Biochemist: The target is a bacterial N-acetyltransferase, or possibly one domain of it: MIAPDLTPPAPITVGLELSNFDSGEFSLNEWLKRRAFKNHAAGASRCFVVCAGTEVIGYYSLSAGAVSHEAAPKAMRRNMPDPLPVLLLGRLAVDKRHHNRGIGQAILRDAMLRAVNVSGDAGVFALLVHALSDPAKQFYLSRGFVESPLQPMTLIMTLETVRSILAEPD

The starting design is a 78-residue minibinder: DEVENELEFSMSVLYEGKEIPATVVVYRKDGILYVNVFFAEPYSLDFYGFFDEDGKLVPHNEDLSVVEQALKAYEKLR

Co-folded model of the target and the binder:
């Protein structure tokens, strides 16, 4: 899935080159540079990176979270606890130099595979994202996410849908 | 990274009626002051602002109140 000149997504480590990373979203650049390793090491969230050599050119973060019944589509909350247990794909970013190479889609697929793996050992109902822009929102909507009824930039995909997508041939 | 006068601190930010723990990082780069606010996990919301060429505060996420709270706290610390 990931281009052959790039490493597959792997946990962030020390010694990676972060300074030139530019996704086009300043906050995502700054989080990677200033918080990602600290949060990962502390267990607050997990950060996974895609590298060209030692240079990070893409990343995502994954943490445990919850979404209220009011924020979830009606069909998702039937016979489920309130709040619904989720994995939050808190951040996903690709360096501008590598846009339009399918890397964002490949990173999302890695996050989905990891979410399914976690759900084998812990209660996880859905994967949740907060889109920062309309183009980001459209990226997620086209890939199985649906809008929260209360928070239009919050998008949700059930693990049932995740598993269905991952079972499809490439 | 060519930053100057970096300061990192914690605070509670009022956002959408809730007090949310956050880490604030303020620094200067090429003469421009940047303010970053990283909400604690699992909120995973990040805000920033900087002063443009005209001296106007420009927030990235359109929520100026988060950046203003961080700036007020920063002014008390420096």
């Amino acid at each position: 899935m990931i281009a052959p000149d790039l490493t597959p997504p792997a946990p962030i480590t020390v010694g990676l080159e972060l300074s030139n990373f530019d996704s086009g979203e300043f906050s995502l650049n700054e989080w990677l540079k200033r918080r990602a390793f600290k949060n990962h090491a502390a267990g607050a969230s997990r950060c996974f990176v895609v590298c060209a050599g030692t240079e990070v050119i893409g990343y995502y973060s994954l943490s445990a979270g919850a979404v209220s019944h009011e924020a979830a589509p009606k069909a998702m909350r039937r016979n489920m606890p309130d709040p619904l247990p989720v994995l939050l794909l808190g951040r996903l970013a690709v360096d501008k130099r590598h846009h339009n190479r399918g890397i964002g889609q490949a990173i999302l697929r890695d996050a989905m595979l990891r979410a399914v793996n976690v759900s084998g050992d812990a209660g996880v109902f859905a994967l949740l994202v907060h889109a920062l822009s309309d183009p980001a929102k459209q990226f997620y909507l086209s890939r199985g996410f649906v809008e929260s009824p209360l928070q239009p930039m919050t998008l949700i995909m059930t693990l049932e849908t995740v598993r269905s997508i991952l079972a499809e041939p490439d | 990274d060519e930053v100057e006068n970096e300061l990192e601190f914690s605070m509670s930010v009022l956002y959408e009626g809730k007090e949310i723990p956050a880490t604030v990082v303020v620094y200067r780069k090429d003469g421009i002051l940047y303010v970053n606010v990283f909400f604690a996990e699992p909120y995973s919301l990040d805000f920033y602002g900087f002063f443009d060429e005209d001296g106007k505060l420009v927030p990235h996420n359109e929520d100026l109140s988060v950046v203003e709270q961080a700036l007020k706290a920063y002014e008390k610390l420096r």

How does it sit?

Structural biologist: Its strands lie against a helical stretch of the target, covering Phe26, Glu30, Trp31, Arg34 and Arg35. Acidic binder side chains pair with target Arg34, Arg35, Lys38 and Arg91. Every structure and binding effect we discuss is computed, not measured.

Biochemist: The first trial changes the binder by Asp1Leu, Glu8Asp and Phe38Ser. What happens?

Structural biologist: Asp1 pairs with target Arg34, Glu8 with target Arg35 and Lys38, and Phe38 rests against target Glu30, Trp31 and Arg35. The variant ranks lower than the parent, meaning the best design so far. It has no reliable placement, so lost charge pairing and lost packing are only candidate explanations.

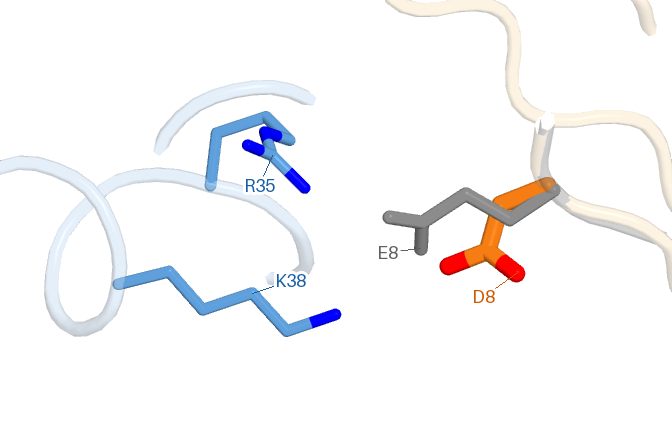
Glu8Asp overlaid on the parent's pose near target Arg35 and Lys38, with the old side chain gray, the new one orange and target residues blue. These views use one predicted model apiece and draw its polar contacts as dashes; a bond that most other predictions lack is treated as absent in the text.

Biochemist: What about Tyr43Phe?

Structural biologist: This loop tyrosine grazes target Leu88 and His130. Removing its hydroxyl is computed to be unfavorable. The resulting pose is uncertain, and those faint contacts don't explain the drop.

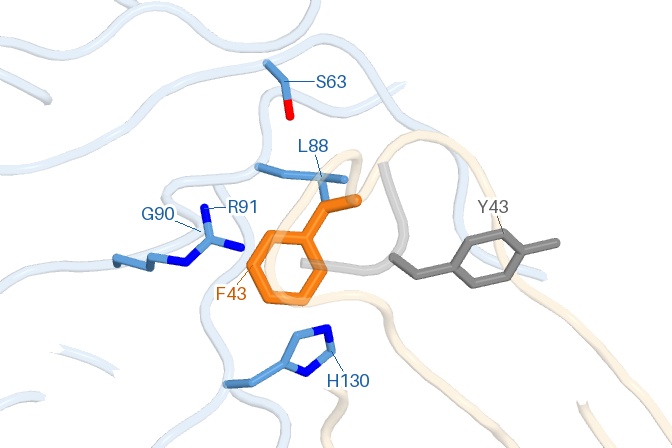
Tyr43Phe with target residues including Leu88 and His130.

Biochemist: And Glu41Tyr, in the same loop?

Structural biologist: Glu41 touches target Ala44 and Ser45 and forms a salt bridge with target Arg91. The variant is predicted to bind worse. Its contacts are unresolved, but a bulky neutral ring may suit that spot less than a carboxylate.

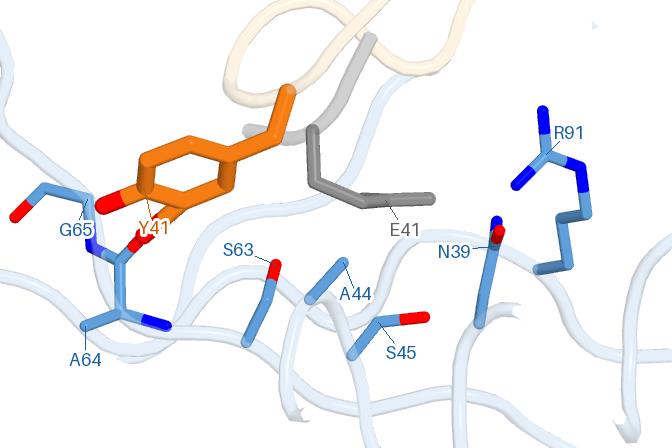
Glu41Tyr near target Ala44, Ser45 and Arg91.

Biochemist: How does Glu6Lys fare?

Structural biologist: Glu6 reaches from a loop to pair with target Arg34. Lysine comes out behind in the prediction, without a dependable pose. Reversing the charge probably turns attraction into repulsion.

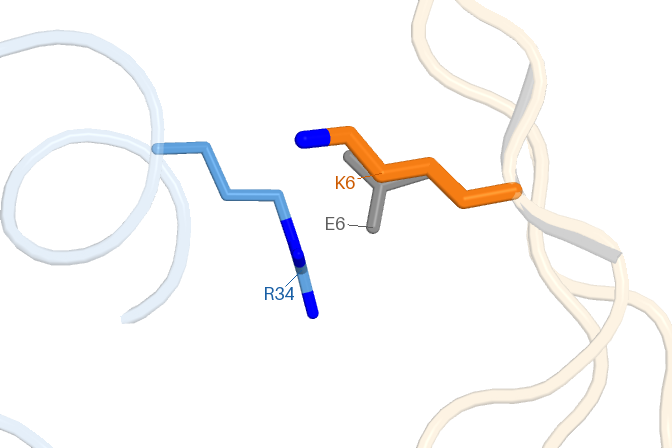
Glu6Lys overlaid on the parent's pose beside target Arg34.

Biochemist: Suppose Asp1Trp, Ser44Trp and Asp46Trp come together?

Structural biologist: All sit in loops. The aspartates pair with target Arg34 and Arg91 respectively, while Ser44 brushes target Ser63, Leu88, Gly90 and Arg91. The combination ranks lower and cannot be placed with confidence. Either the missing charges or the added bulk could be responsible.

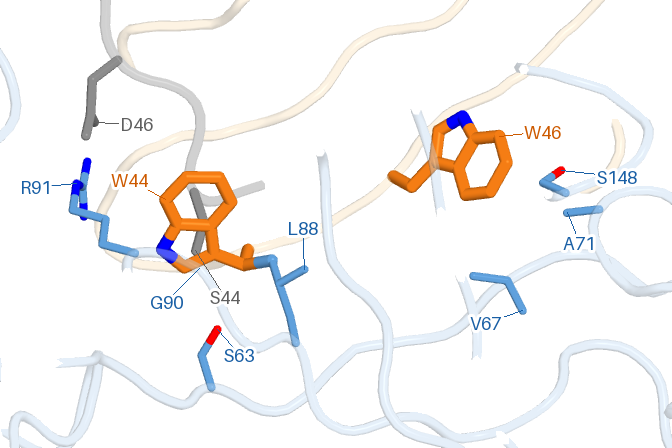
Ser44Trp and Asp46Trp near target Ser63, Leu88, Gly90 and Arg91.

Biochemist: What of Glu8Asp with Glu41Leu?

Structural biologist: Glu8, on the first strand, bridges target Arg35 and Lys38, and Glu41 pairs with target Arg91. This variant is predicted to bind worse, with no clear docking arrangement. Aspartate shortens the reach and leucine removes a charge; either might matter.

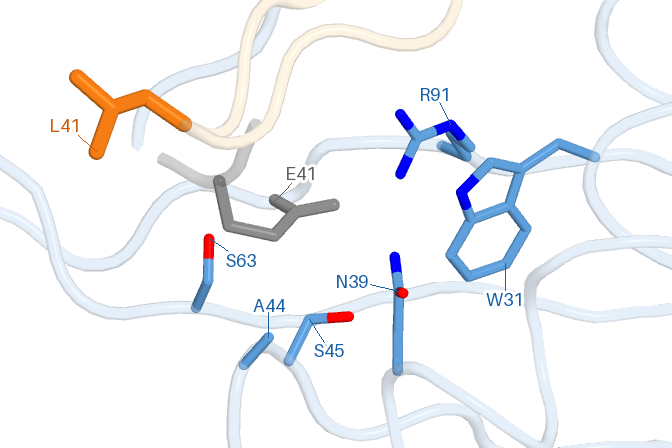
Glu41Leu overlaid on the parent's pose near target Ala44, Ser45 and Arg91.

Biochemist: And Ser44Tyr with Leu45Lys?

Structural biologist: Ser44 has only its light contacts, and its loop neighbor Leu45 skims target Arg91 and His130. The pair ranks higher and becomes the parent. Tyr44 now lies against target His130, while Lys45 has no stable partner. Ring packing may help, as may making an exposed position polar, but the trial doesn't separate them.

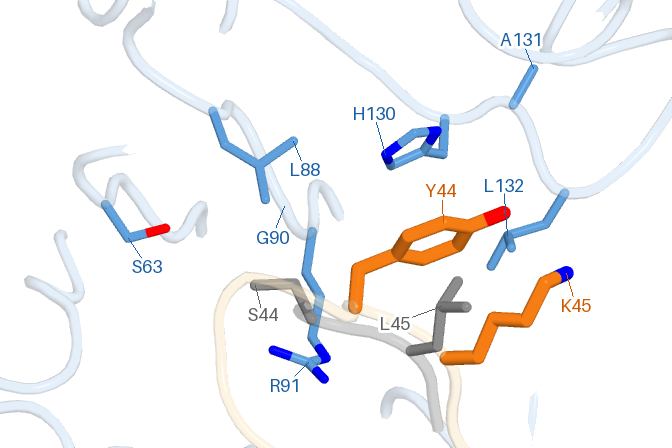
Ser44Tyr and Leu45Lys near target Arg91, His130 and Leu132.

Biochemist: How about Val3Thr, Tyr27Asp and Phe38Tyr?

Structural biologist: All three original residues touch target Arg34 in this parent. Tyr27, on the second strand, also hydrogen-bonds to target Glu30, and Phe38, on the third, covers target Glu30, Trp31 and Arg35. The set is computed to be strongly unfavorable, leaving no trustworthy pose. Aspartate might repel target Glu30, and the added hydroxyls might disturb packing.

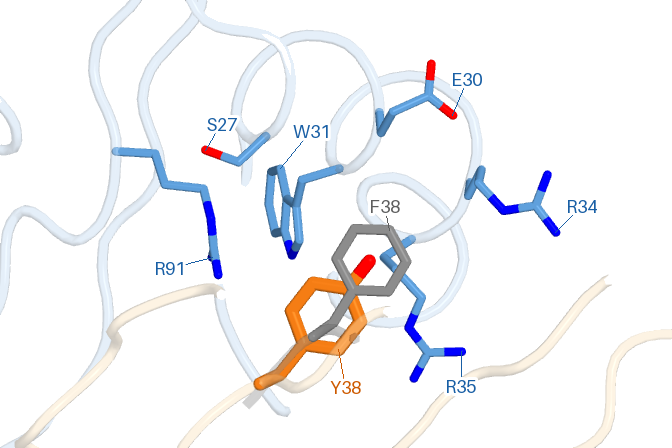
Phe38Tyr among target Glu30, Trp31, Arg34 and Arg35.

Biochemist: What do Glu8His, Asn36Ser and Asp46Arg do?

Structural biologist: Glu8 pairs with target Arg35 and Lys38, Asn36 on the third strand touches target Glu30, and Asp46 pairs with target Arg91. The variant comes out far behind in the prediction. Its placement is unclear, though removing acids and bringing arginine toward arginine plausibly spoils the charge match.

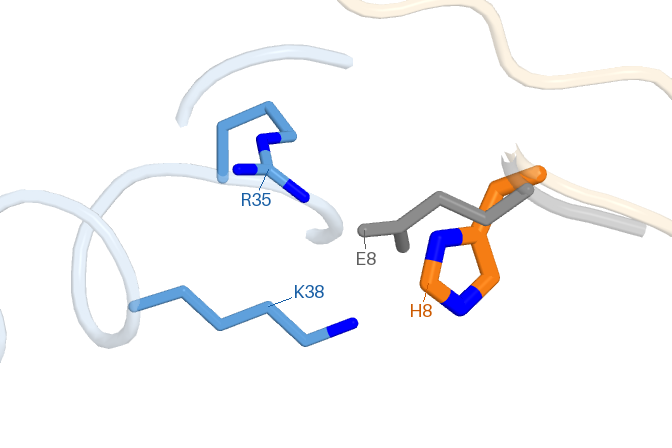
Glu8His overlaid on the parent's pose beside target Arg35 and Lys38.

Biochemist: What about Asp1Glu, Phe47Gln and Phe50Leu?

Structural biologist: Asp1 pairs with target Arg34; neither phenylalanine, both on the fourth strand, holds a target contact. This design is predicted to bind better and is carried forward. Glu1 keeps the salt bridge, despite approaching the like-charged target Glu30. Gln47 grazes target Ser27, and Leu50 settles against target Phe26.

Elsewhere, binder Asn36 gains a hydrogen bond to target Glu30, and binder Pro42 and Lys45 meet target Leu88 and Leu132 respectively. Binder Glu41 loses its bonds to target Ser63 and Arg91, and binder Tyr44 leaves target His130, so those contacts seem dispensable here. The gain may reflect this broader adjustment, and no single change can claim it.

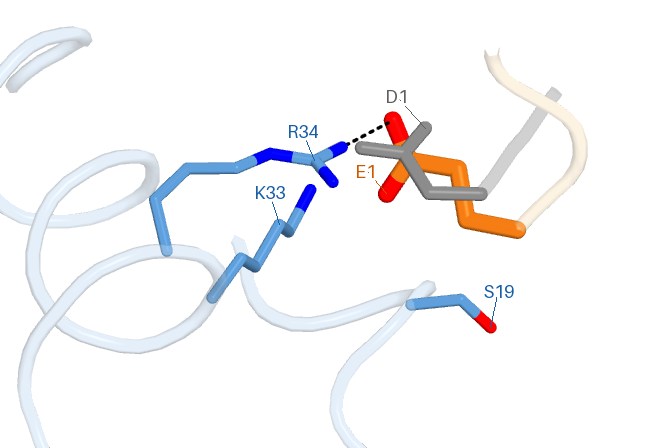
Asp1Glu with target Ser19, Lys33 and Arg34.

Biochemist: And Glu1Gln, Phe39Gln and Lys45His?

Structural biologist: Glu1 pairs with target Arg34, Phe39 on the third strand lightly meets target Arg91, and Lys45 touches target Leu132. The result ranks far lower, with its contacts undetermined. A salt bridge may be lost, or replacing phenylalanine may unsettle the binder's sheet.

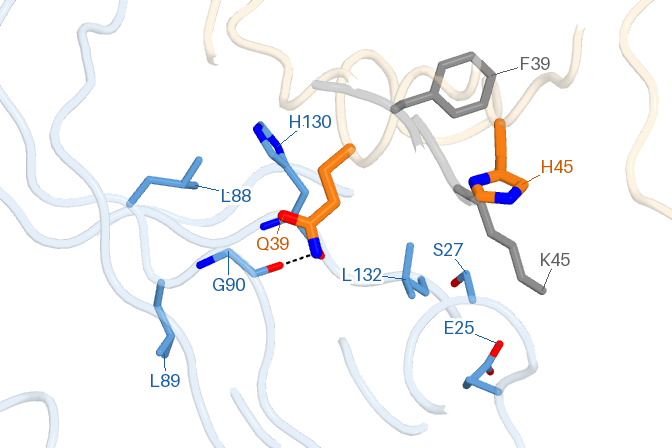
Lys45His and Phe39Gln near target Leu88, Gly90, His130 and Leu132.

Biochemist: What does Tyr43Phe do in this parent?

Structural biologist: Here Tyr43 lies against target His130 and Gln151, hydrogen-bonding to the latter. The variant ranks about the same, so the parent stays. Phe43 contacts target Leu128 and Thr154 and makes a backbone hydrogen bond with target His130, perhaps offsetting the lost hydroxyl. The same change ranks lower in the starting design, so its surroundings appear to matter.

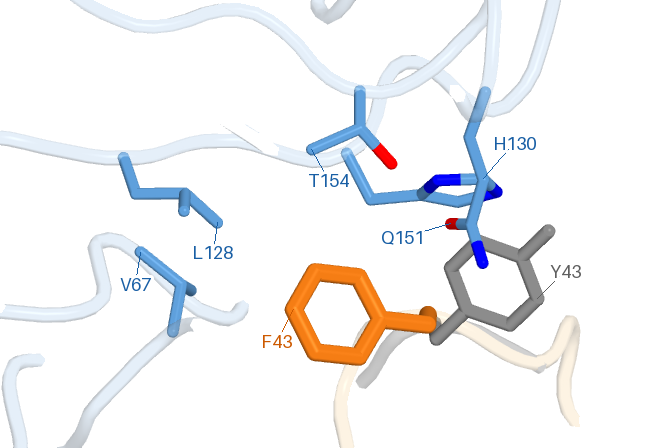
Tyr43Phe among target Leu128, His130, Gln151 and Thr154.

Biochemist: How does Pro59Glu fare?

Structural biologist: Pro59 sits on the fifth strand, without a persistent target contact. The change is computed to be favorable and joins the parent. Glu59 has no such contact either, so the interface offers no explanation. Replacing proline restores a backbone amide hydrogen, which might suit the strand.

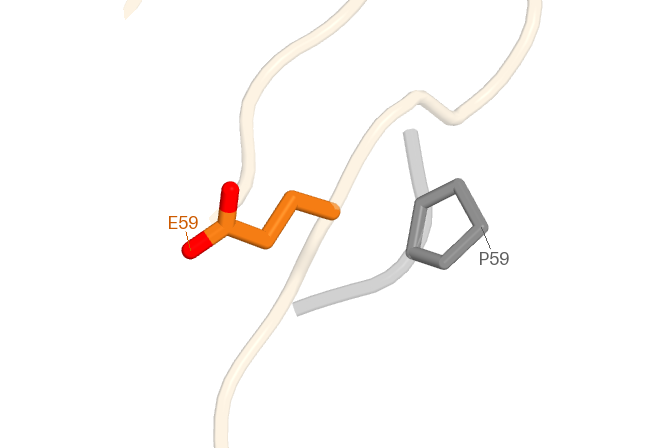
Pro59Glu, with no target residue close enough to draw.

Biochemist: What about Glu8Lys?

Structural biologist: Glu8 forms salt bridges with target Arg35 and Lys38 and also lies along that lysine. The variant is predicted to bind much worse, and no convincing pose emerges. A positive charge facing two positive side chains probably repels them, and here the change is tested alone.

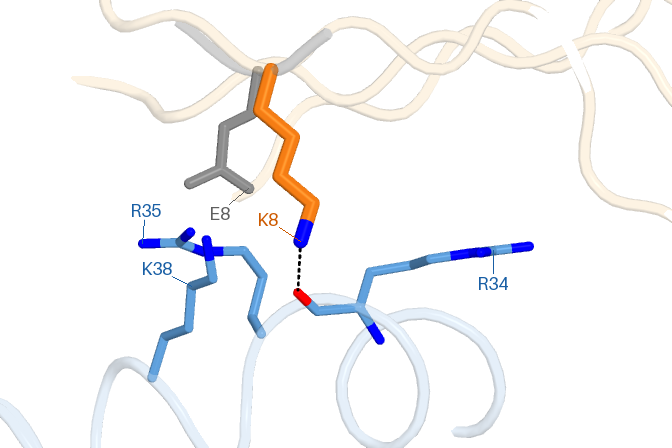
Glu8Lys beside target Arg34, Arg35 and Lys38.

Biochemist: And Phe38Ile with Tyr43Leu?

Structural biologist: Phe38 covers target Glu30, Trp31 and Arg35, while Tyr43 rests on target His130. The pair comes out far behind in the prediction and has no reliable placement. Both replacements are hydrophobic, so shape may matter: branched isoleucine could fit poorly where a flat ring lies. The leucine could also contribute.

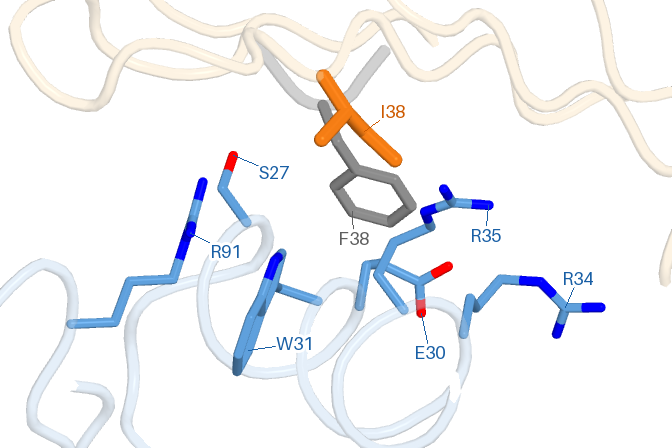
Phe38Ile among target Glu30, Trp31, Arg34 and Arg35.

Biochemist: What happens with Phe39Ala, Tyr43His and Tyr48Arg?

Structural biologist: Phe39 has a backbone hydrogen bond with target Arg91, Tyr43 touches target His130, and Tyr48, on the fourth strand, meets target Phe26. Together the changes are computed to be strongly unfavorable, with the pose in doubt. Alanine retains the backbone but may support it less well, and arginine may be a poor partner for target Phe26.

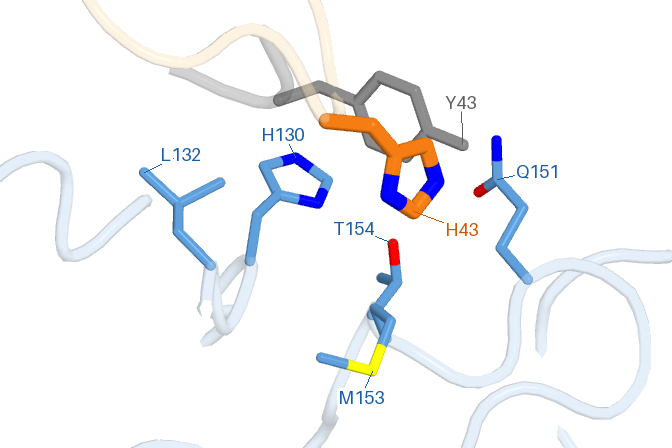
Tyr43His overlaid on the parent's pose near target His130, Gln151 and Thr154.

Biochemist: And Tyr43Asn alone?

Structural biologist: Tyr43 leans on target His130. Asparagine comes out about level in the prediction, and the parent keeps tyrosine. Asn43 still touches that histidine, suggesting that this parent needs no ring there.

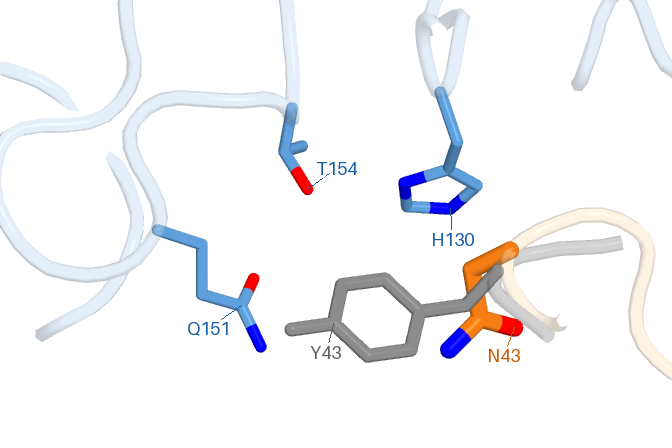
Tyr43Asn with target His130, Gln151 and Thr154.

Biochemist: What about Lys18Glu, Asp30Asn and Glu75Lys?

Structural biologist: They lie in a binder strand, loop and helix respectively, and none of the original residues steadily engages the target. The variant ranks lower. The replacements make no lasting contacts either, leaving the drop unexplained, though charge interactions within the binder could be involved.

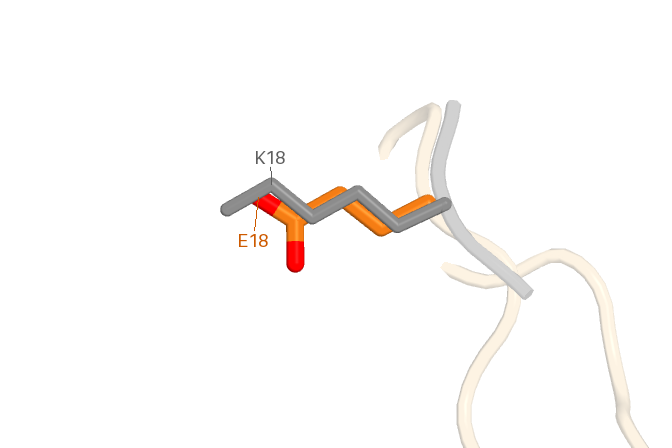
Lys18Glu, with no target residue near enough to show.

Biochemist: Which design is best overall?

Structural biologist: The one carrying Asp1Glu, Ser44Tyr, Leu45Lys, Phe47Gln, Phe50Leu and Pro59Glu. It ranks far higher than the start, and its interface is predicted with confidence.

Its sequence is: EEVENELEFSMSVLYEGKEIPATVVVYRKDGILYVNVFFAEPYYKDQYGLFDEDGKLVEHNEDLSVVEQALKAYEKLR

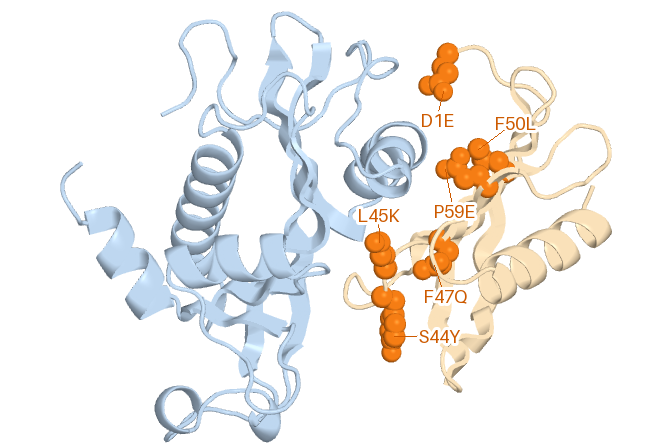
The final complex, with the target pale blue, the binder pale orange and side chains that differ from the start as orange spheres.

Biochemist: So what does this target want from a binder?

Structural biologist: The predictions favor acids facing its basic residues: binder Glu1 and Glu6 at target Arg34, binder Glu8 at target Arg35 and Lys38, and binder Asp46 at target Arg91. The evidence is cleanest at positions 6 and 8, where lysine alone is computed to be unfavorable.

They also favor a sheet with aromatic and hydrophobic side chains against the target's helical stretch. Binder Phe38 covers target Trp31 and its neighbors, binder Tyr34, Tyr48 and Leu50 gather around target Phe26, and binder Tyr27 and Asn36 hydrogen-bond to target Glu30. Nearby, binder Pro42, Tyr43 and Lys45 meet target Leu88, His130 and Leu132 respectively, with position 43 accepting phenylalanine or asparagine in the later parents. Away from the interface, glutamate is preferred to proline at binder position 59.

The predictions argue against positive charges facing the basic patch. They also suggest caution in replacing binder Phe38 or Phe39, since every variant doing so ranks lower, although each carries other changes too.